# Editing a nanobody against ribosomal protein uS4

The target is small ribosomal subunit protein uS4 from Korarchaeum cryptofilum.

Target sequence: MGDIRKHRKKYERPYKPWDRRVLEETNRLAGYYGLRNKRELWRMSFLAKKYRRIARQLLAAPKSESWKVEPIIKKLQALGILSKDATLDDLLDLSVEQFLERRLQTIVWRKGFAKSPYMARQLITHGHIRVNGRRIRQPSYLVKIEEEDKIECLHPSCLEVEKEVR

Starting nanobody, numbered sequentially along the chain: EVQLVESGGGVVQPGGSLRLSCAASGFTFKYAIMYWYRQAAGIERELIASIGSGGSTKYVDSVKGRFTISRDNSENTMYLQMNSLRAEDTGLYYCAANVVRPDSGDVVRYWGQGTLVTVSS

The two are predicted to dock like this:
Amino acid sequence: MGDIRKHRKKYERPYKPWDRRVLEETNRLAGYYGLRNKRELWRMSFLAKKYRRIARQLLAAPKSESWKVEPIIKKLQALGILSKDATLDDLLDLSVEQFLERRLQTIVWRKGFAKSPYMARQLITHGHIRVNGRRIRQPSYLVKIEEEDKIECLHPSCLEVEKEVR
Amino acid sequence: EVQLVESGGGVVQPGGSLRLSCAASGFTFKYAIMYWYRQAAGIERELIASIGSGGSTKYVDSVKGRFTISRDNSENTMYLQMNSLRAEDTGLYYCAANVVRPDSGDVVRYWGQGTLVTVSS
Repeated sequence: MGDIRKHRKKYERPYKPWDRRVLEETNRLAGYYGLRNKRELWRMSFLAKKYRRIARQLLAAPKSESWKVEPIIKKLQALGILSKDATLDDLLDLSVEQFLERRLQTIVWRKGFAKSPYMARQLITHGHIRVNGRRIRQPSYLVKIEEEDKIECLHPSCLEVEKEVR
Repeated sequence: EVQLVESGGGVVQPGGSLRLSCAASGFTFKYAIMYWYRQAAGIERELIASIGSGGSTKYVDSVKGRFTISRDNSENTMYLQMNSLRAEDTGLYYCAANVVRPDSGDVVRYWGQGTLVTVSS
């Protein structure tokens, strides 16, 4: 969930003195991962911020609330963002890249089905990608560990970076 | 520069064990999909195991249950634990990585030089 439709919306001017560095990093990441617009990046950035904020709250909380940590860590472990040995401290270090790397678009690209993230996006939106037997058309779909090896491309335009057999 | 260096190969008796290592440098290891391949004499190189950036593993049937692929992102190293080795496992073992070139965005597969595993009595 990256869409924050607040019940009160405030119109905000975009310029701040340090915004140039934020803008450059935003442009770099959006270009690198082949995102259609900056909103896609901001959704992932919001997720990272949300989990870091939750981590800070839980670190400051009484021991009686420690049960709240487990489901959060398990959710991120299922997405492959956190390792099996992850702790609450690892949530403090979450980055937007860790979420961007789990997008179906990114994984299709890194598997070599597509030469670029833009081609990967095209394959997905045109319905050429199946995840665990189900066609997924959303480039933003976050891929779980159990699904990562079950991604198939069903179109002749899919590339193979490595050939097992010629 | 991208480098993949395998180690840990050697001569072992049937039923024995070996642990192979692949030390990686020149790219962001934790985001790469990593692979183990082997090549027996007179046969084409075959994929035997892979491990995704999220840690998911996949094996060909002939090694399932005997081999374990793993990775240590803090050490930039991938491993292959080989148990219950058979004569048919003899061959040259390669690690490979899908790496995104930063200047073009192209995915290129890089290969190590291989480490020899010989299973003989």

All structures and binding effects described here are computational predictions, not measurements.

## I33Y

With I33Y, the predicted affinity for the target rises sharply. The starting nanobody cannot be placed reliably, so I33 offers no contacts for comparison. The new tyrosine, in CDR1, lies against target R110 and K111 and hydrogen-bonds to E148. Its ring plausibly suits the long stems of the basic side chains, while its hydroxyl can reach the acid. This variant becomes the parent sequence.

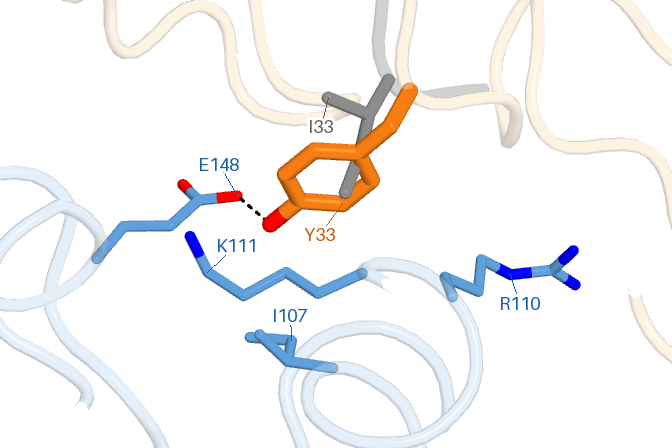
I33Y near target I107, R110, K111 and E148, with the old side chain gray, the new one orange and target residues blue. Dashes in these pictures mark polar contacts in a single prediction; the text counts only contacts that most of the models share.

## Y33D and V107L

Together, Y33D and V107L make predicted binding much weaker. In the parent sequence, V107 of CDR3 touches target W109 and forms a backbone-to-backbone hydrogen bond with K115; the variant has no dependable docking arrangement. Aspartate removes the ring at 33 and may repel target E148, but either edit could be responsible. The pair is discarded.

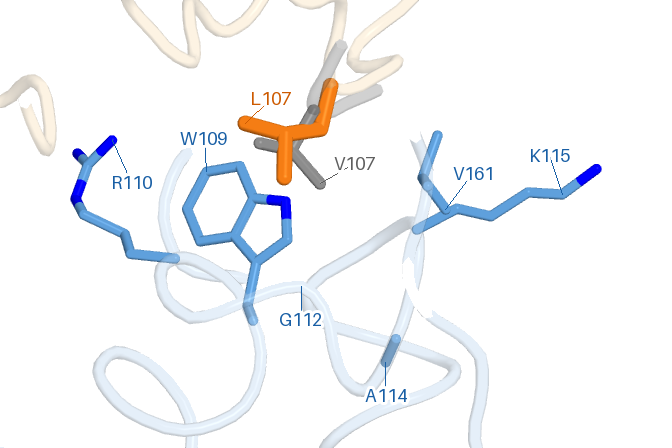
V107L near target W109, R110, K115 and V161.

## V107L

The V107L variant is predicted to bind about as well as the parent sequence. Leucine preserves the backbone bond with target K115 and also reaches R110 and V161, while contacts elsewhere come and go. This points to Y33D as the cause of the preceding loss. V107 stays.

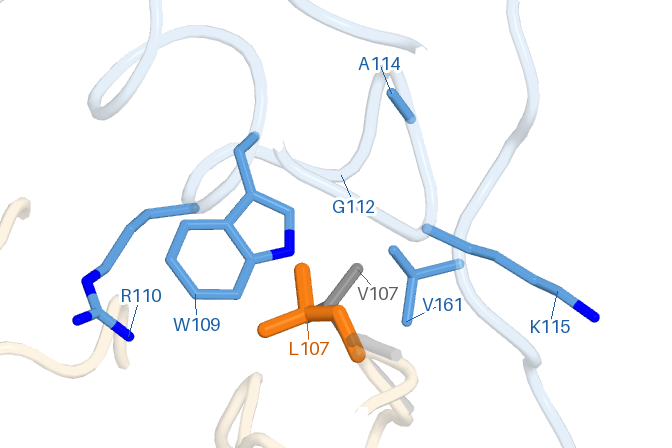
V107L beside target W109, R110, K115 and V161.

## D106E

With D106E, modelled affinity rises slightly. Both acids rest against target K115 from CDR3. The longer glutamate might approach the lysine's charge more easily, but the contacts do not explain the gain. D106E joins the parent sequence.

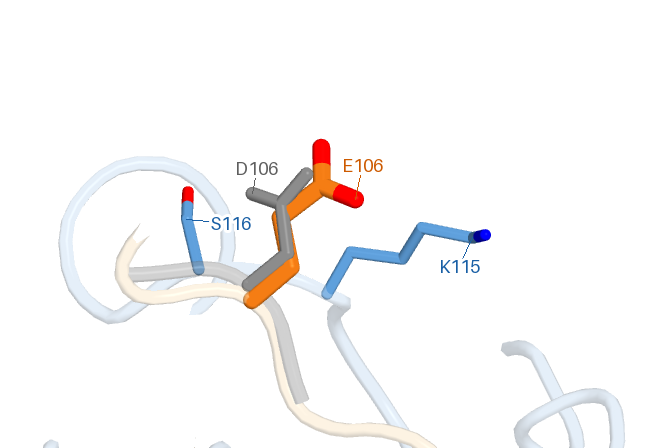
D106E beside target K115 and S116.

## V100A and G105H

The CDR3 edits V100A and G105H make computed binding weaker. V100 touches target Y32 and W109, whereas the smaller alanine reaches only W109. Histidine keeps glycine's backbone hydrogen bond to target W109 and adds contact with Y32 and P117. The nanobody also shifts, and its V107 loses contact with target K115. Neither edit is retained.

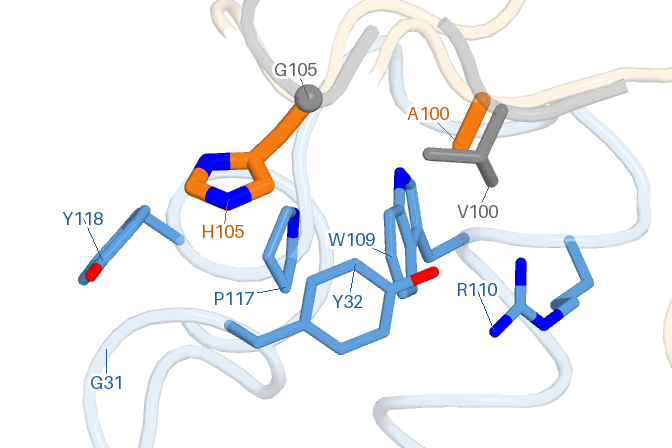
V100A and G105H near target Y32, W109 and P117.

## V107I

The V107I variant is essentially no different from the parent sequence in predicted binding. Isoleucine trades target V161 for R110 while keeping W109 and the backbone bond with K115. Valine, leucine and isoleucine seem interchangeable here, perhaps because all preserve that bond. The edit is not kept.

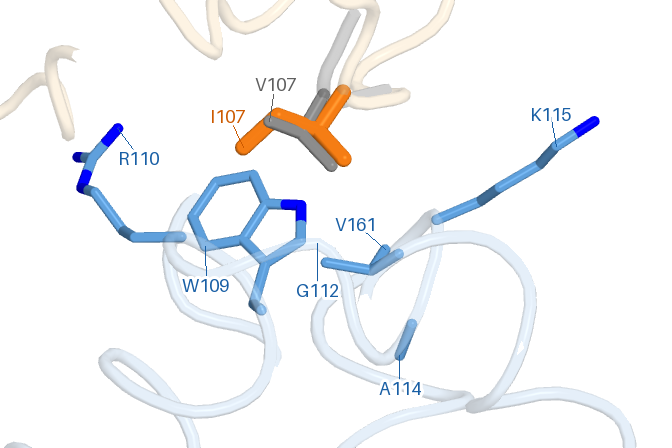
V107I near target W109, R110, K115 and V161.

## Y33I and G105H

With Y33I and G105H, predicted affinity falls slightly. Isoleucine still meets target R110 and K111, but has no hydroxyl to bond with E148. Histidine hydrogen-bonds to the target backbone at G31 and Y32 and lies against Y32, W109 and S116 through Y118. Elsewhere, binder S53 gains bonds to target R102 and E148, while binder V107 loses its bond with K115. The parent sequence stands.

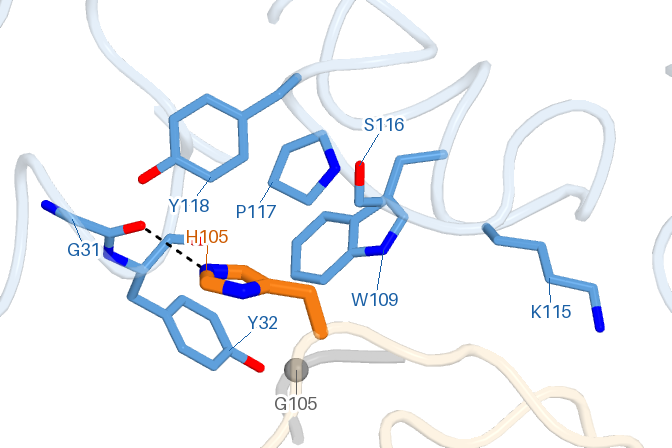
G105H among target G31, Y32, W109, S116, P117 and Y118.

## G105H

G105H alone makes little difference to predicted binding. Histidine adds contact with target Y32 and retains the backbone bond to W109. Its neutrality suggests that V100A and Y33I account for the losses when paired with it, although effects need not be additive. The edit is set aside.

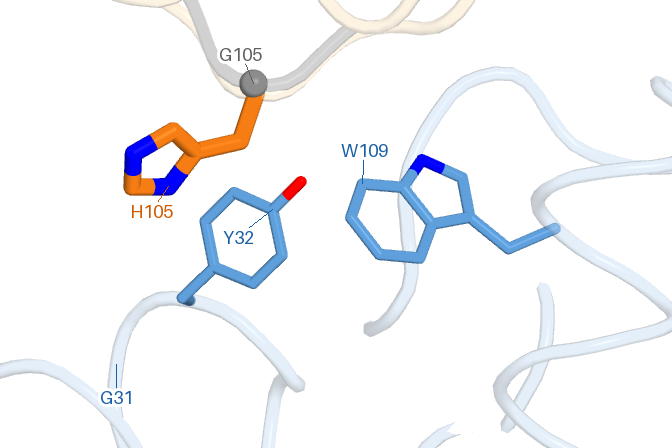
G105H beside target G31, Y32 and W109.

## N98V

The N98V variant is predicted to be a far weaker binder than the parent sequence. In CDR3, N98 hydrogen-bonds to the backbone of target R110 and K111. Valine has no polar side-chain group and only grazes this stretch, and binder V107 also loses its bond with target K115. The asparagine probably anchors the loop, and it stays.

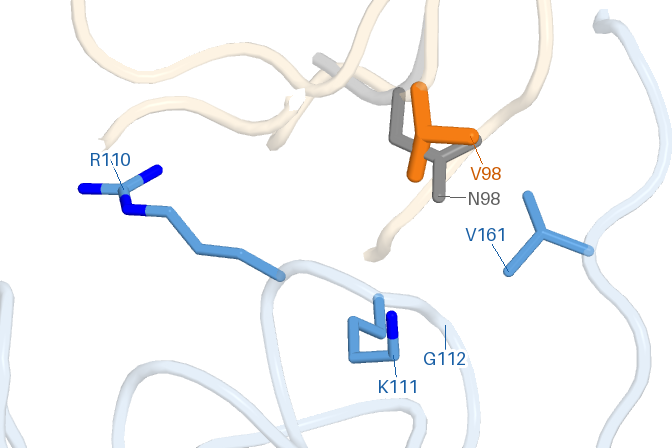
N98V near target R110, K111 and G112.

## S56H

With S56H, modelled affinity falls. In CDR2, serine touches and hydrogen-bonds to target E148; histidine instead contacts I145 and bonds to D149. The new bond apparently does not replace the old one, which may require a short side chain. S56 is retained.

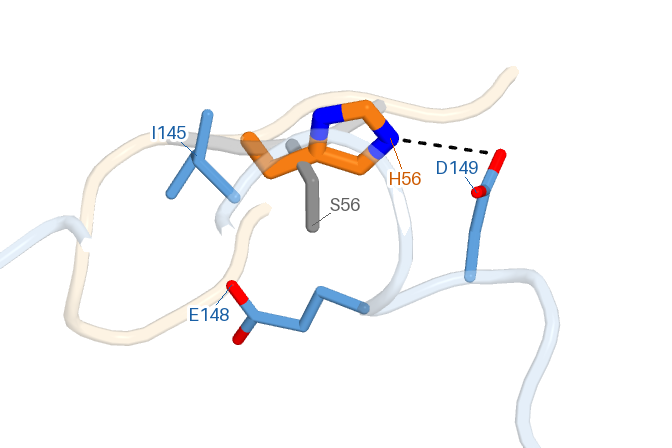
S56H beside target I145, E148 and D149.

## R109Q

R109Q leaves predicted binding about the same. Binder R109, in CDR3, contacts target V161 and shares a backbone hydrogen bond with E164. Glutamine only brushes V161, but the nanobody repositions and its Y35 gains contacts with target V161 and E162, possibly compensating. The edit is not carried forward.

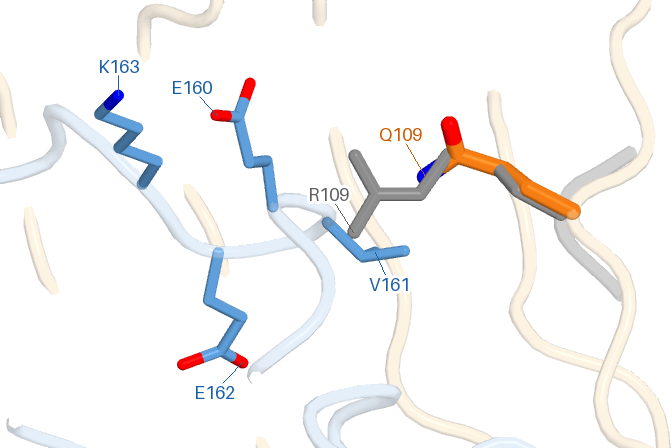
R109Q near target E160, V161, E162 and K163.

## V108T

The V108T variant roughly matches the parent sequence in computed binding. This CDR3 valine touches target E164, whereas the similarly sized but polar threonine makes no persistent contact. Binder Y35 and Y37 gain contact with target V161, so the loss may be offset or simply unimportant. V108 stays.

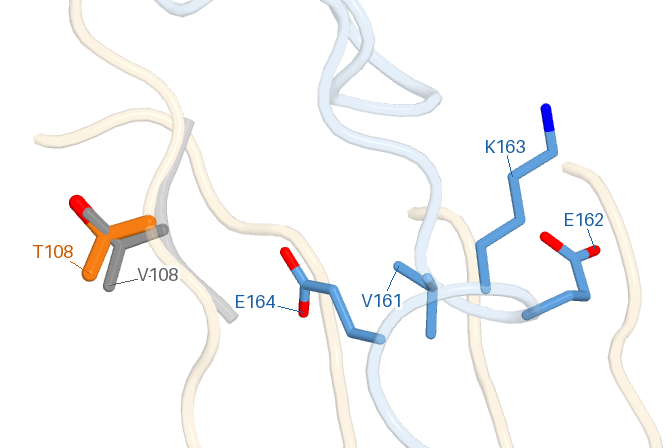
V108T near target V161, E162, K163 and E164.

## S53N and S56R

With the CDR2 edits S53N and S56R, predicted affinity falls. S53 only skims target R102 and E148; asparagine hydrogen-bonds to R102 and, through its backbone, to E148. Arginine forms a salt bridge with target D149 but gives up the bond from S56 to E148. This echoes S56H, although neither edit is tested alone. Both are dropped.

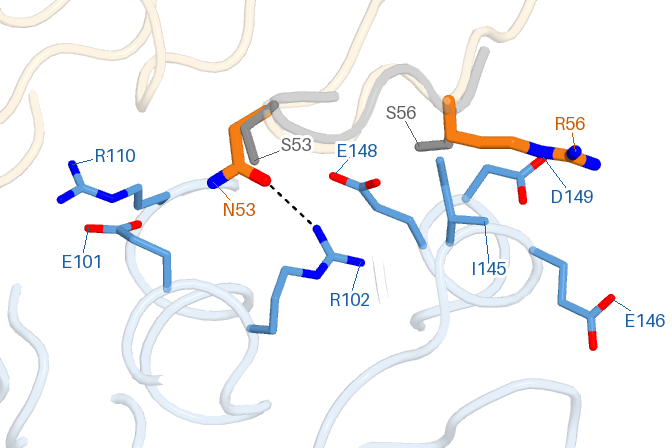
S53N and S56R near target R102, E148 and D149.

## G54Y and G105L

G54Y and G105L make predicted binding slightly stronger. G54 in CDR2 makes little contact, whereas tyrosine spreads over target G80, I81, E101 and R102. In CDR3, leucine keeps the backbone bond to target W109 and adds nonpolar contact with Y32 and P117. Both plausibly fill space left by glycine, but their contributions cannot be separated. Both are kept.

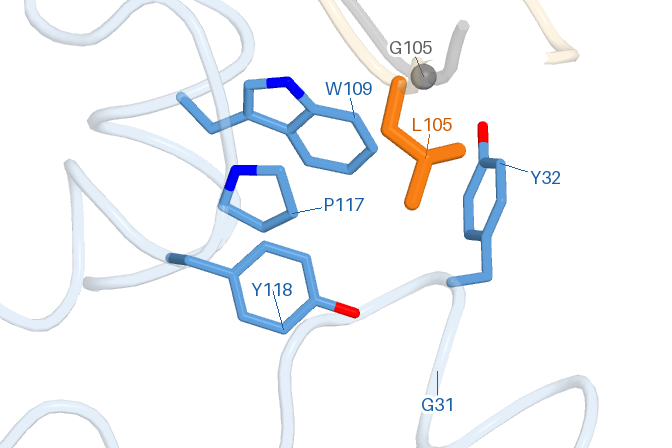
G105L near target Y32, W109 and P117.

## I33Y, G54Y, G105L and D106E together

The best design overall carries these four edits. Its interface is confidently modelled, and its predicted binding is far stronger than that of the starting nanobody.

Final sequence: EVQLVESGGGVVQPGGSLRLSCAASGFTFKYAYMYWYRQAAGIERELIASIGSYGSTKYVDSVKGRFTISRDNSENTMYLQMNSLRAEDTGLYYCAANVVRPDSLEVVRYWGQGTLVTVSS

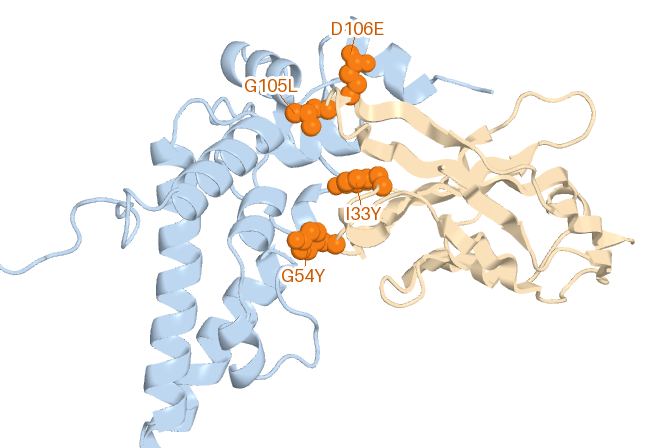
The final complex, with the target pale blue, the binder pale orange and the side chains from I33Y, G54Y, G105L and D106E as orange spheres.

## What the target wants from a binder

The predictions favor a binder that grips target W109 through K115 and hydrogen-bonds to E148. The clearest preferences are tyrosine at binder position 33, offering both a ring and a hydroxyl, and asparagine at 98, bonding to the target backbone. Position 56 favors a small polar serine near target E148. Position 100 appears to need valine's bulk near target W109, while 107 accepts any of the branched nonpolar residues tried. Glutamate at 106 and the pairing of Y54 with L105 bring only slight predicted gains.

The predictions argue against aspartate at 33, a nonpolar replacement at 98, and probably bulky residues at 56 or a smaller one at 100. Extra contacts alone are no guarantee: histidine at 105 touches more of the target without improving predicted binding.